Side-chain requirements of a nanobody directed at YhbY

The surface that the binder covers is formed by two helices and their adjoining loops, where small and nonpolar residues lie among acidic side chains. It belongs to the ribosome assembly RNA-binding protein YhbY from Pseudomonadota, and the binder is a nanobody with three variable loops, CDR1 to CDR3. Every structure and every effect on binding described here comes from computation rather than experiment.

Target sequence: MSLKQQQKRHLRRLGHSLKPVVLTGAAGLTPNVMHEIDQALDDHELVKVKVVADDRPDRRARIQQICDETGAELVQAMGNIALLFRRSRIDKKQRIALP

Starting nanobody: EVQLVESGGGVVQPGGSLRLSCAASGFTSTNYADYWYRQAAGIERELIASISSKGVPWYVDSVKGRFTISRDNSENTMYLQMNSLRAEDTGLYYCARFVRPKPRNLRSGVYWGQGTLVTVSS

Predicted starting complex, target first:
Amino acid sequence: MSLKQQQKRHLRRLGHSLKPVVLTGAAGLTPNVMHEIDQALDDHELVKVKVVADDRPDRRARIQQICDETGAELVQAMGNIALLFRRSRIDKKQRIALP
Amino acid sequence: EVQLVESGGGVVQPGGSLRLSCAASGFTSTNYADYWYRQAAGIERELIASISSKGVPWYVDSVKGRFTISRDNSENTMYLQMNSLRAEDTGLYYCARFVRPKPRNLRSGVYWGQGTLVTVSS
């Protein structure tokens, strides 16, 4: 499900003070890193990921791959930080309200 | 039951080529990323190549230009074409797969094959 602009603005505000919970390394986007991101999205719905990359095009490609493989939507990219959102698949969980 | 099985390893001279296969069975998802790792004796496993769910490859610098990852979704098989092999390419080669979460109460999965041995020696 695509986020609307109003929803992205809301999520950016909520995410402003978050700390990155997953860090990618120089060794590429490993399956373990993807698993960690997936778990974090189920736990929190809104997460920051630090994406280590050689340059901006590489970082953009890595962020796109993360979104493609996890089903997350990119809310904001700032420097080497990507703010990602995905509805949790866990049955009983606090959900972030969207406008 | 999901399974990944590597094949195609063997002994080859420096400068030679090998093609590794990773056959997948039992997976119901069509959205997955596939990976090749290698492990030399006394060293941790190293990710050397990946192919995204959209078919976009990635390679570690030490294999760029020599190795090509590909996938045939109709055969549920991923490949690693290894050309211009060097002694330092010797090791156990593993495939792995990350499967995006299925609906409700399912967890994402990281699945591994058992490995196929590649020996590059004269």

Residues are numbered sequentially along each chain, not by an antibody scheme. In the starting design, binder Y35, Y37, F98 and V110 gather around target P31, while binder S53 and S108 form hydrogen bonds to target E69 and D38, respectively. All substitutions are in the binder, and each mutant is made from and compared with the current lead, initially the starting design.

Once K54G in CDR2 and N105S in CDR3 are introduced, the nanobody is predicted to bind far more loosely. Binder K54 forms a salt bridge with target D68, whereas binder N105 has no steady partner. The mutant cannot be placed reliably on the target. Loss of the charge pair is a plausible cause, but the two substitutions are not separated.

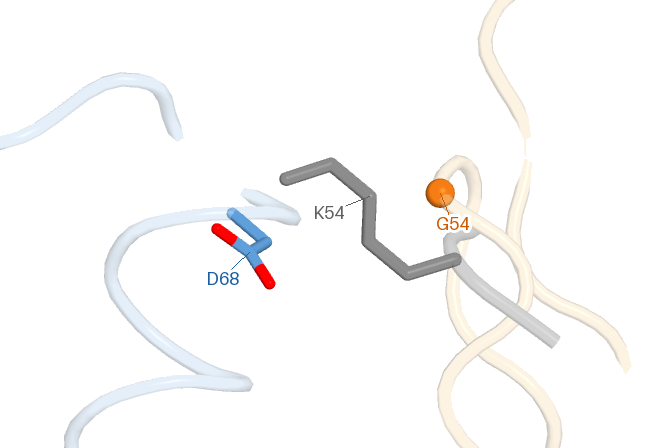
K54G beside target D68, with the old side chain in gray, the new one in orange and target residues in blue. Here and below, any dashes link polar atoms that lie close in one sampled model; the discussion ignores those that don't recur across predictions.

For S52H with S108Q, the prediction is a large setback. In the current lead, S52 of CDR2 rests against target Q65, and S108 of CDR3 hydrogen-bonds to target D38. Both replacements are bulkier and the mutant has no dependable binding geometry, which suggests crowding at one site or both.

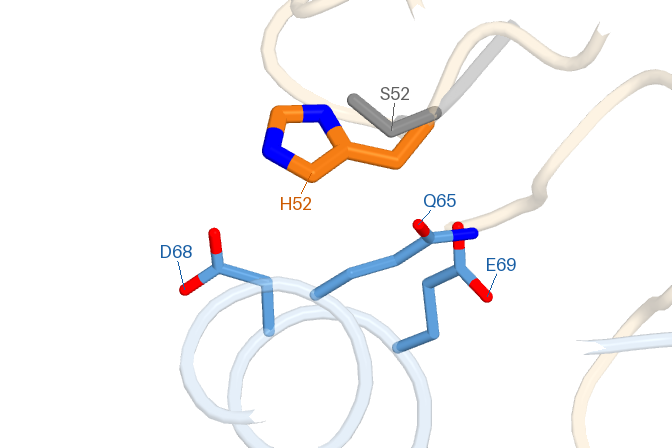
S52H with target Q65, D68 and E69.

The computed effect of Y32V on binding is essentially null, and the current lead stands. Tyrosine and valine at this CDR1 position both only graze target E69, so the aromatic ring appears to add little to the interface.

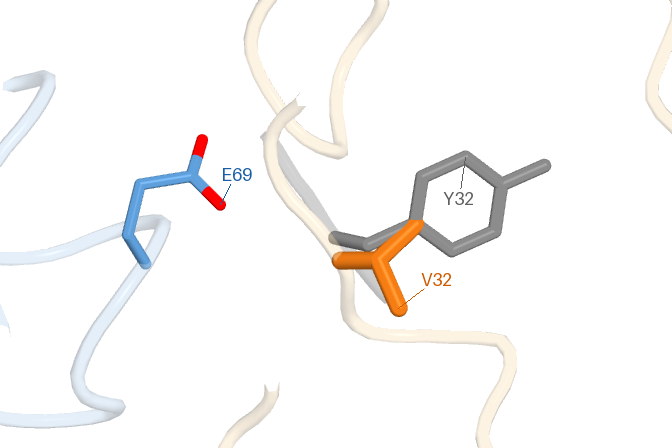
Y32V next to target E69.

With Y32D and V110L in place, modelled binding is much weaker. Binder V110, in CDR3, lies against target P31 and H35, but the mutant's contacts are too uncertain to describe. An aspartate near target E69 could be repelled, or leucine could fit poorly where the β-branched valine sits.

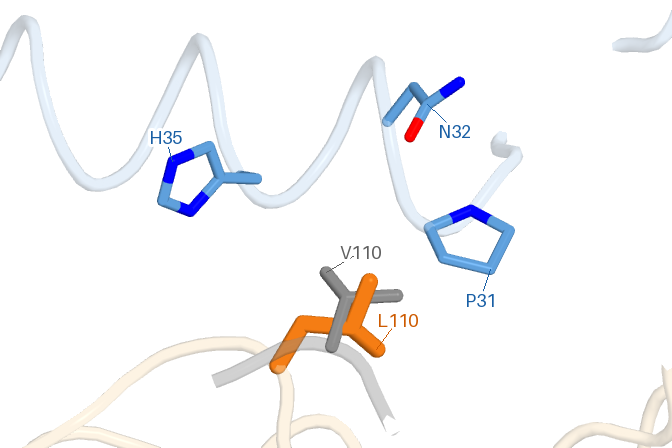
V110L among target P31, N32 and H35.

S52D amounts to a large predicted setback. The serine's contact with target Q65 gives way to a complex with no well-defined orientation. Aspartate would bring negative charge toward target D68 and E69, and, taken with the histidine-bearing mutant, the result suggests that this site prefers a small, neutral residue.

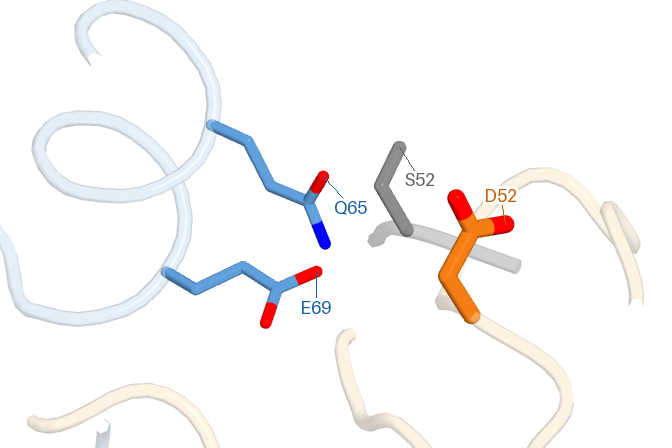
S52D with target Q65 and E69.

The expected effect of R104D with V110I, both in CDR3, is strongly unfavorable. Binder R104 lies just within reach of target D91, and binder V110 covers target P31 and H35. No trustworthy arrangement emerges for the mutant. Charge reversal beside an aspartate could be repulsive, although this pair alone cannot assign the blame.

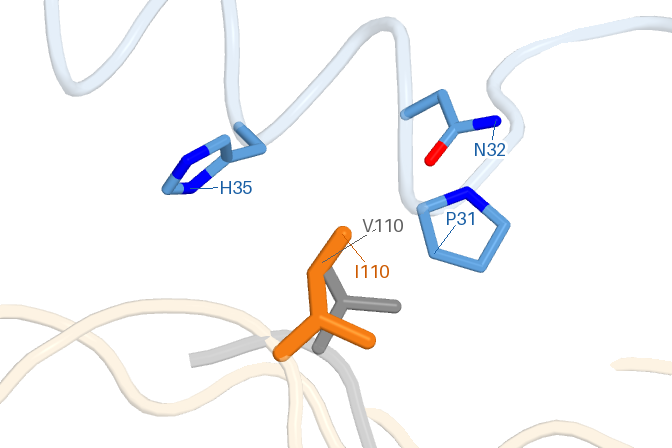
V110I facing target P31, N32 and H35.

When F98T is made, the nanobody is predicted to hold the target far more loosely. The phenylalanine, in CDR3, spans target P31, M34, H35 and D38 along one helix. Threonine is probably too short to cover that face, and the mutant finds no convincing position on the target.

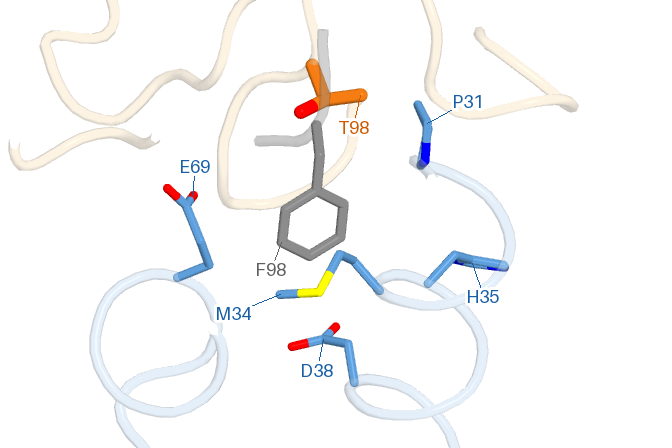
F98T against target P31, M34, H35, D38 and E69.

For Y35L, the computed outcome is a severe setback. This CDR1 tyrosine packs against target T30 and P31, whereas the leucine mutant has no reliable placement. Aromatic faces associate well with proline rings, and a branched aliphatic chain may be a poor substitute.

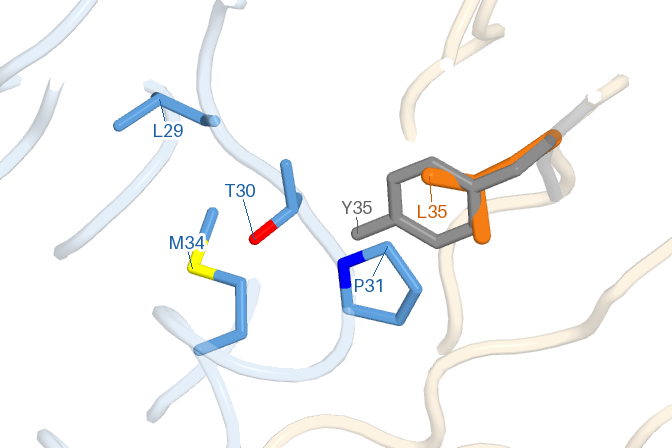
Y35L, laid onto the earlier design's pose, with target L29, T30, P31 and M34.

The predicted effect of R100Q is highly unfavorable. This CDR3 arginine leans on target T70 but also approaches the like charge of target R89. Glutamine might be expected to relieve that repulsion, yet the binding mode becomes uncertain. The reach of arginine, or its charge near an acidic helix, may outweigh the cost.

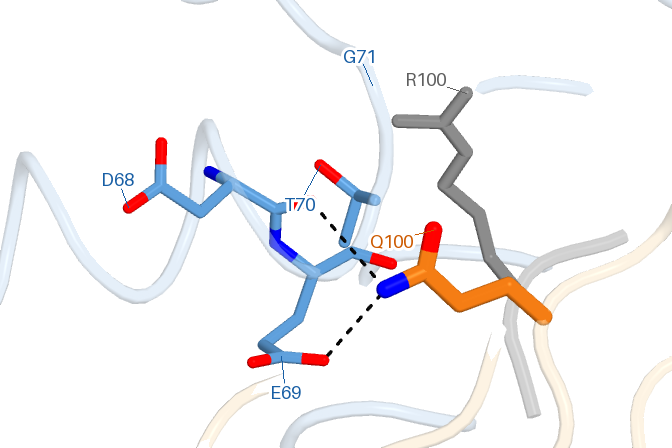
R100Q near target D68, E69, T70 and G71.

Once P101A is introduced in CDR3, the nanobody is predicted to bind more tightly, and this mutant becomes the current lead. Alanine keeps the backbone hydrogen bond that proline makes to target R89, while binder R100 no longer sits close to that arginine. Removing the proline ring may let the loop relax enough to separate the two charges without sacrificing R100.

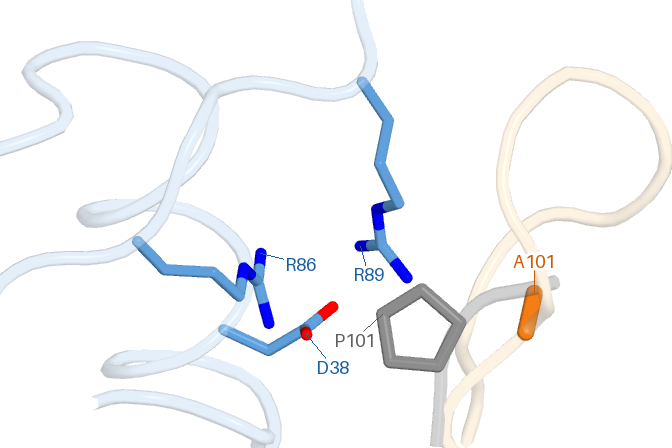
P101A with target D38, R86 and R89.

W58Y with F98W represents a large setback in modelled binding. At position 58 in CDR2, packing on target A27 and G28 is exchanged for a hydrogen bond to target R62. Binder W98 touches the same residues as the phenylalanine, but binder V110 loses target H35, and binder R100 leaves target G71 and again nears target R89. Either substitution could be disturbing the fit.

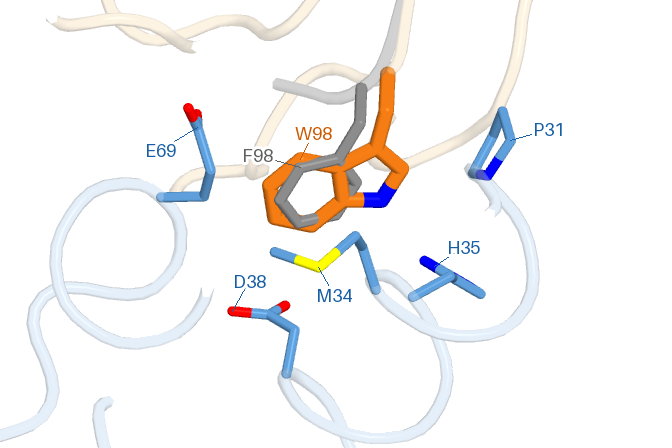
F98W against target P31, M34, H35, D38 and E69.

The computed effect of W58Y with P103K is unfavorable. Binder Y58 gives up target A27 and G28 and merely brushes target R62, and binder S52 parts from target Q65. Position 103, in CDR3, stays marginal to target R89. Lost tryptophan packing seems the likelier explanation, though the two substitutions are made together.

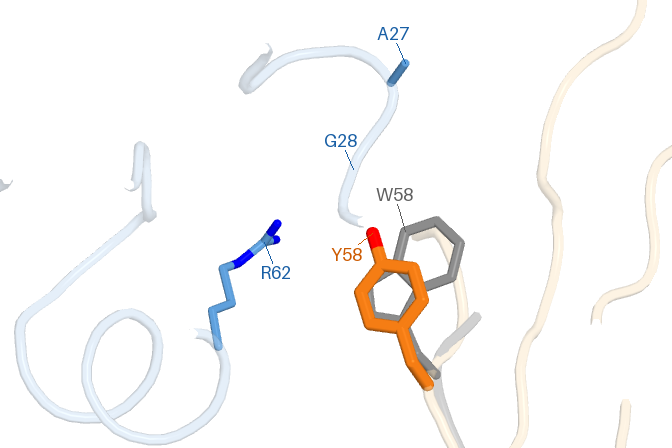
W58Y with target A27, G28 and R62.

With P103Q and L106S installed in CDR3, predicted binding is tighter, and both join P101A in the current lead. Neither makes a new contact: position 103 still only skims target R89, and position 106 still lacks a steady partner. Between them, however, binder N105 gains a backbone-to-backbone hydrogen bond with target R89 and bonds to both the backbone and side chain of target D91. The pair probably allows the loop to settle against this stretch of the target, but neither substitution can be credited alone.

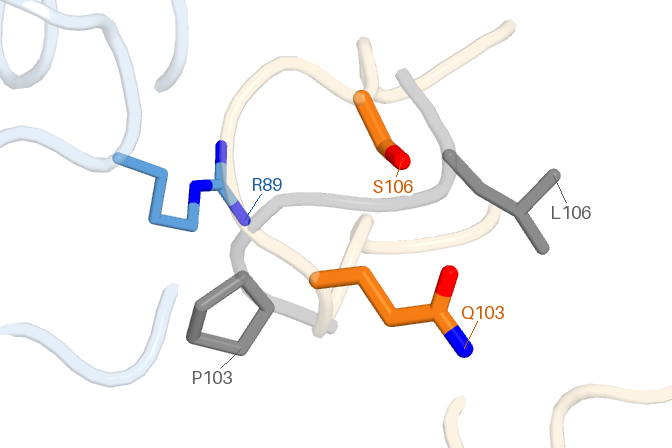
P103Q and L106S with target R89.

For W58L with G109L, the prediction is a major setback. Binder L58 contacts target Q65 instead of A27 and G28, while position 109 in CDR3 remains at the fringe of target H35. Binder L47 loses target G28, binder S52 loses target Q65, and binder D61 approaches the like charge of target D54. These changes cluster around CDR2, hinting that the large ring helps to seat that side, although G109L may share responsibility.

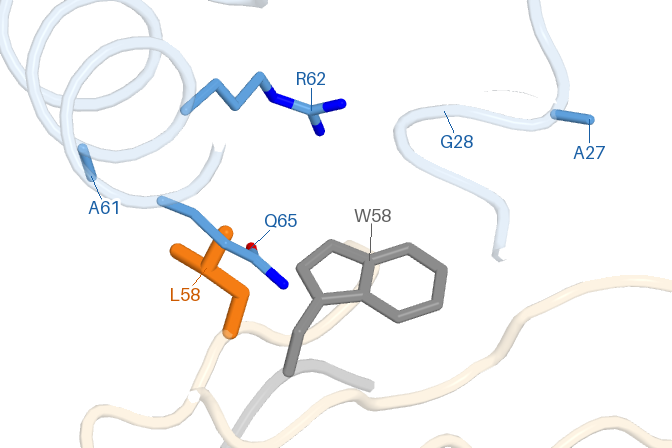
W58L with target A27, G28, A61, R62 and Q65.

The modelled effect of S108T is strongly unfavorable. In the current lead, this serine hydrogen-bonds to target D38 and R89 and makes a backbone hydrogen bond to target H35. Threonine retains only packing on D38, and the bonds from binder N105 to target R89 and D91 also vanish. Since the hydroxyl is preserved, the added methyl group appears enough to upset a closely fitted polar network.

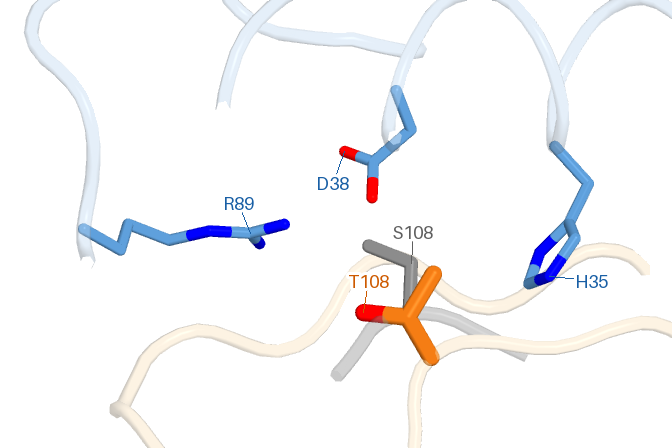
S108T among target H35, D38 and R89.

When F98W is made on its own, the nanobody is predicted to bind much more loosely. Tryptophan keeps the phenylalanine's contacts with target M34, H35, D38 and E69 and adds target P31 and T70. However, binder R100 loses target G71, and binder S108 loses its backbone bond to target H35. The larger ring seems to gain its coverage by displacing its neighbors.

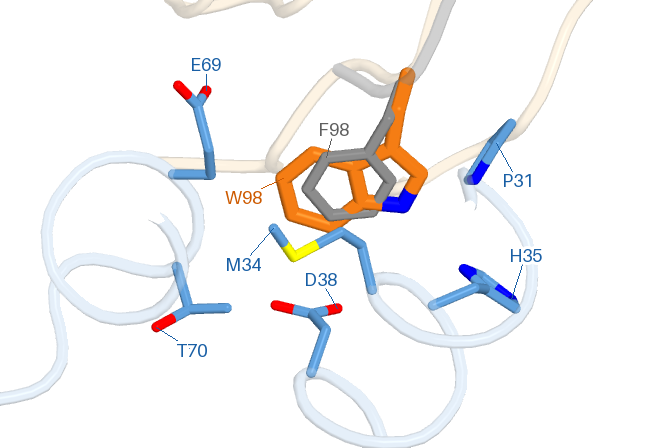
F98W against target P31, M34, H35, D38, E69 and T70.

Q103R is computed to be a neutral change and is not carried forward. Arginine, like glutamine, scarcely reaches target R89, which may explain why the like charge is tolerated. Binder S52 loses its contact with target Q65 at no evident cost.

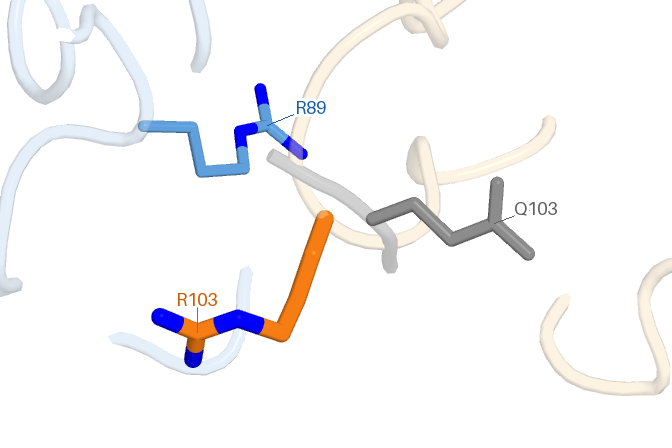
Q103R beside target R89.

The predicted effect of V110I alone is close to null, so the current lead keeps its valine. Isoleucine still covers target P31 and H35 and also reaches target N32, while binder F98 loses target E69. This tolerance points to R104D as the likelier cause of the earlier paired setback, although the surrounding loop has since changed.

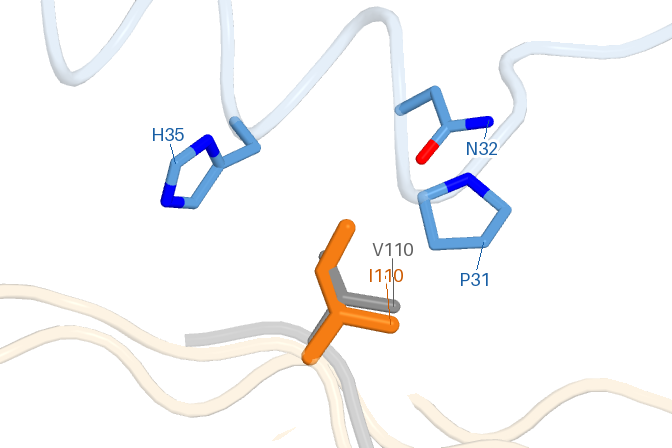
V110I with target P31, N32 and H35.

The best design overall carries P101A, P103Q and L106S, all in CDR3. It is predicted to bind far better than the starting nanobody, and its interface is modelled with moderate confidence.

Final nanobody: EVQLVESGGGVVQPGGSLRLSCAASGFTSTNYADYWYRQAAGIERELIASISSKGVPWYVDSVKGRFTISRDNSENTMYLQMNSLRAEDTGLYYCARFVRAKQRNSRSGVYWGQGTLVTVSS

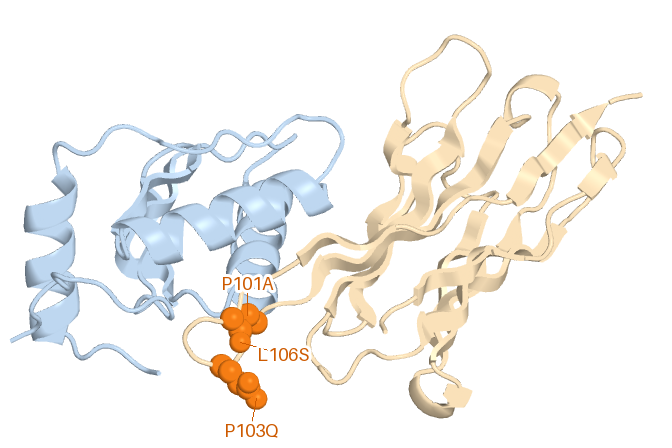
The final complex, with the target in pale blue, the binder in pale orange and the side chains that differ from the start as orange spheres.

The predictions favor a binder that covers the target from A27 to D38 with well-fitted aromatic rings: tryptophan at binder position 58, tyrosine at 35 and phenylalanine at 98, supported by valine or isoleucine at 110. Around this core they favor small serines at binder positions 52 and 108, and retain binder S53 bonded to target E69. Long basic side chains appear to suit the acidic rim, with binder K54 at target D68, binder R100 on target T70 and G71, and binder R104 in a salt bridge with target D91. The computed gains come with alanine at 101 and the pairing of glutamine at 103 with serine at 106, which seem to reshape CDR3 so that binder R100 clears target R89 and binder N105 bonds to target R89 and D91. The predictions argue against a much smaller or larger residue at 98, leucine at 35, added bulk at 108, glutamine at 100 and aspartate at 52. On the evidence of paired substitutions only, they also discourage replacing the tryptophan at 58 or placing acidic residues at 32 and 104.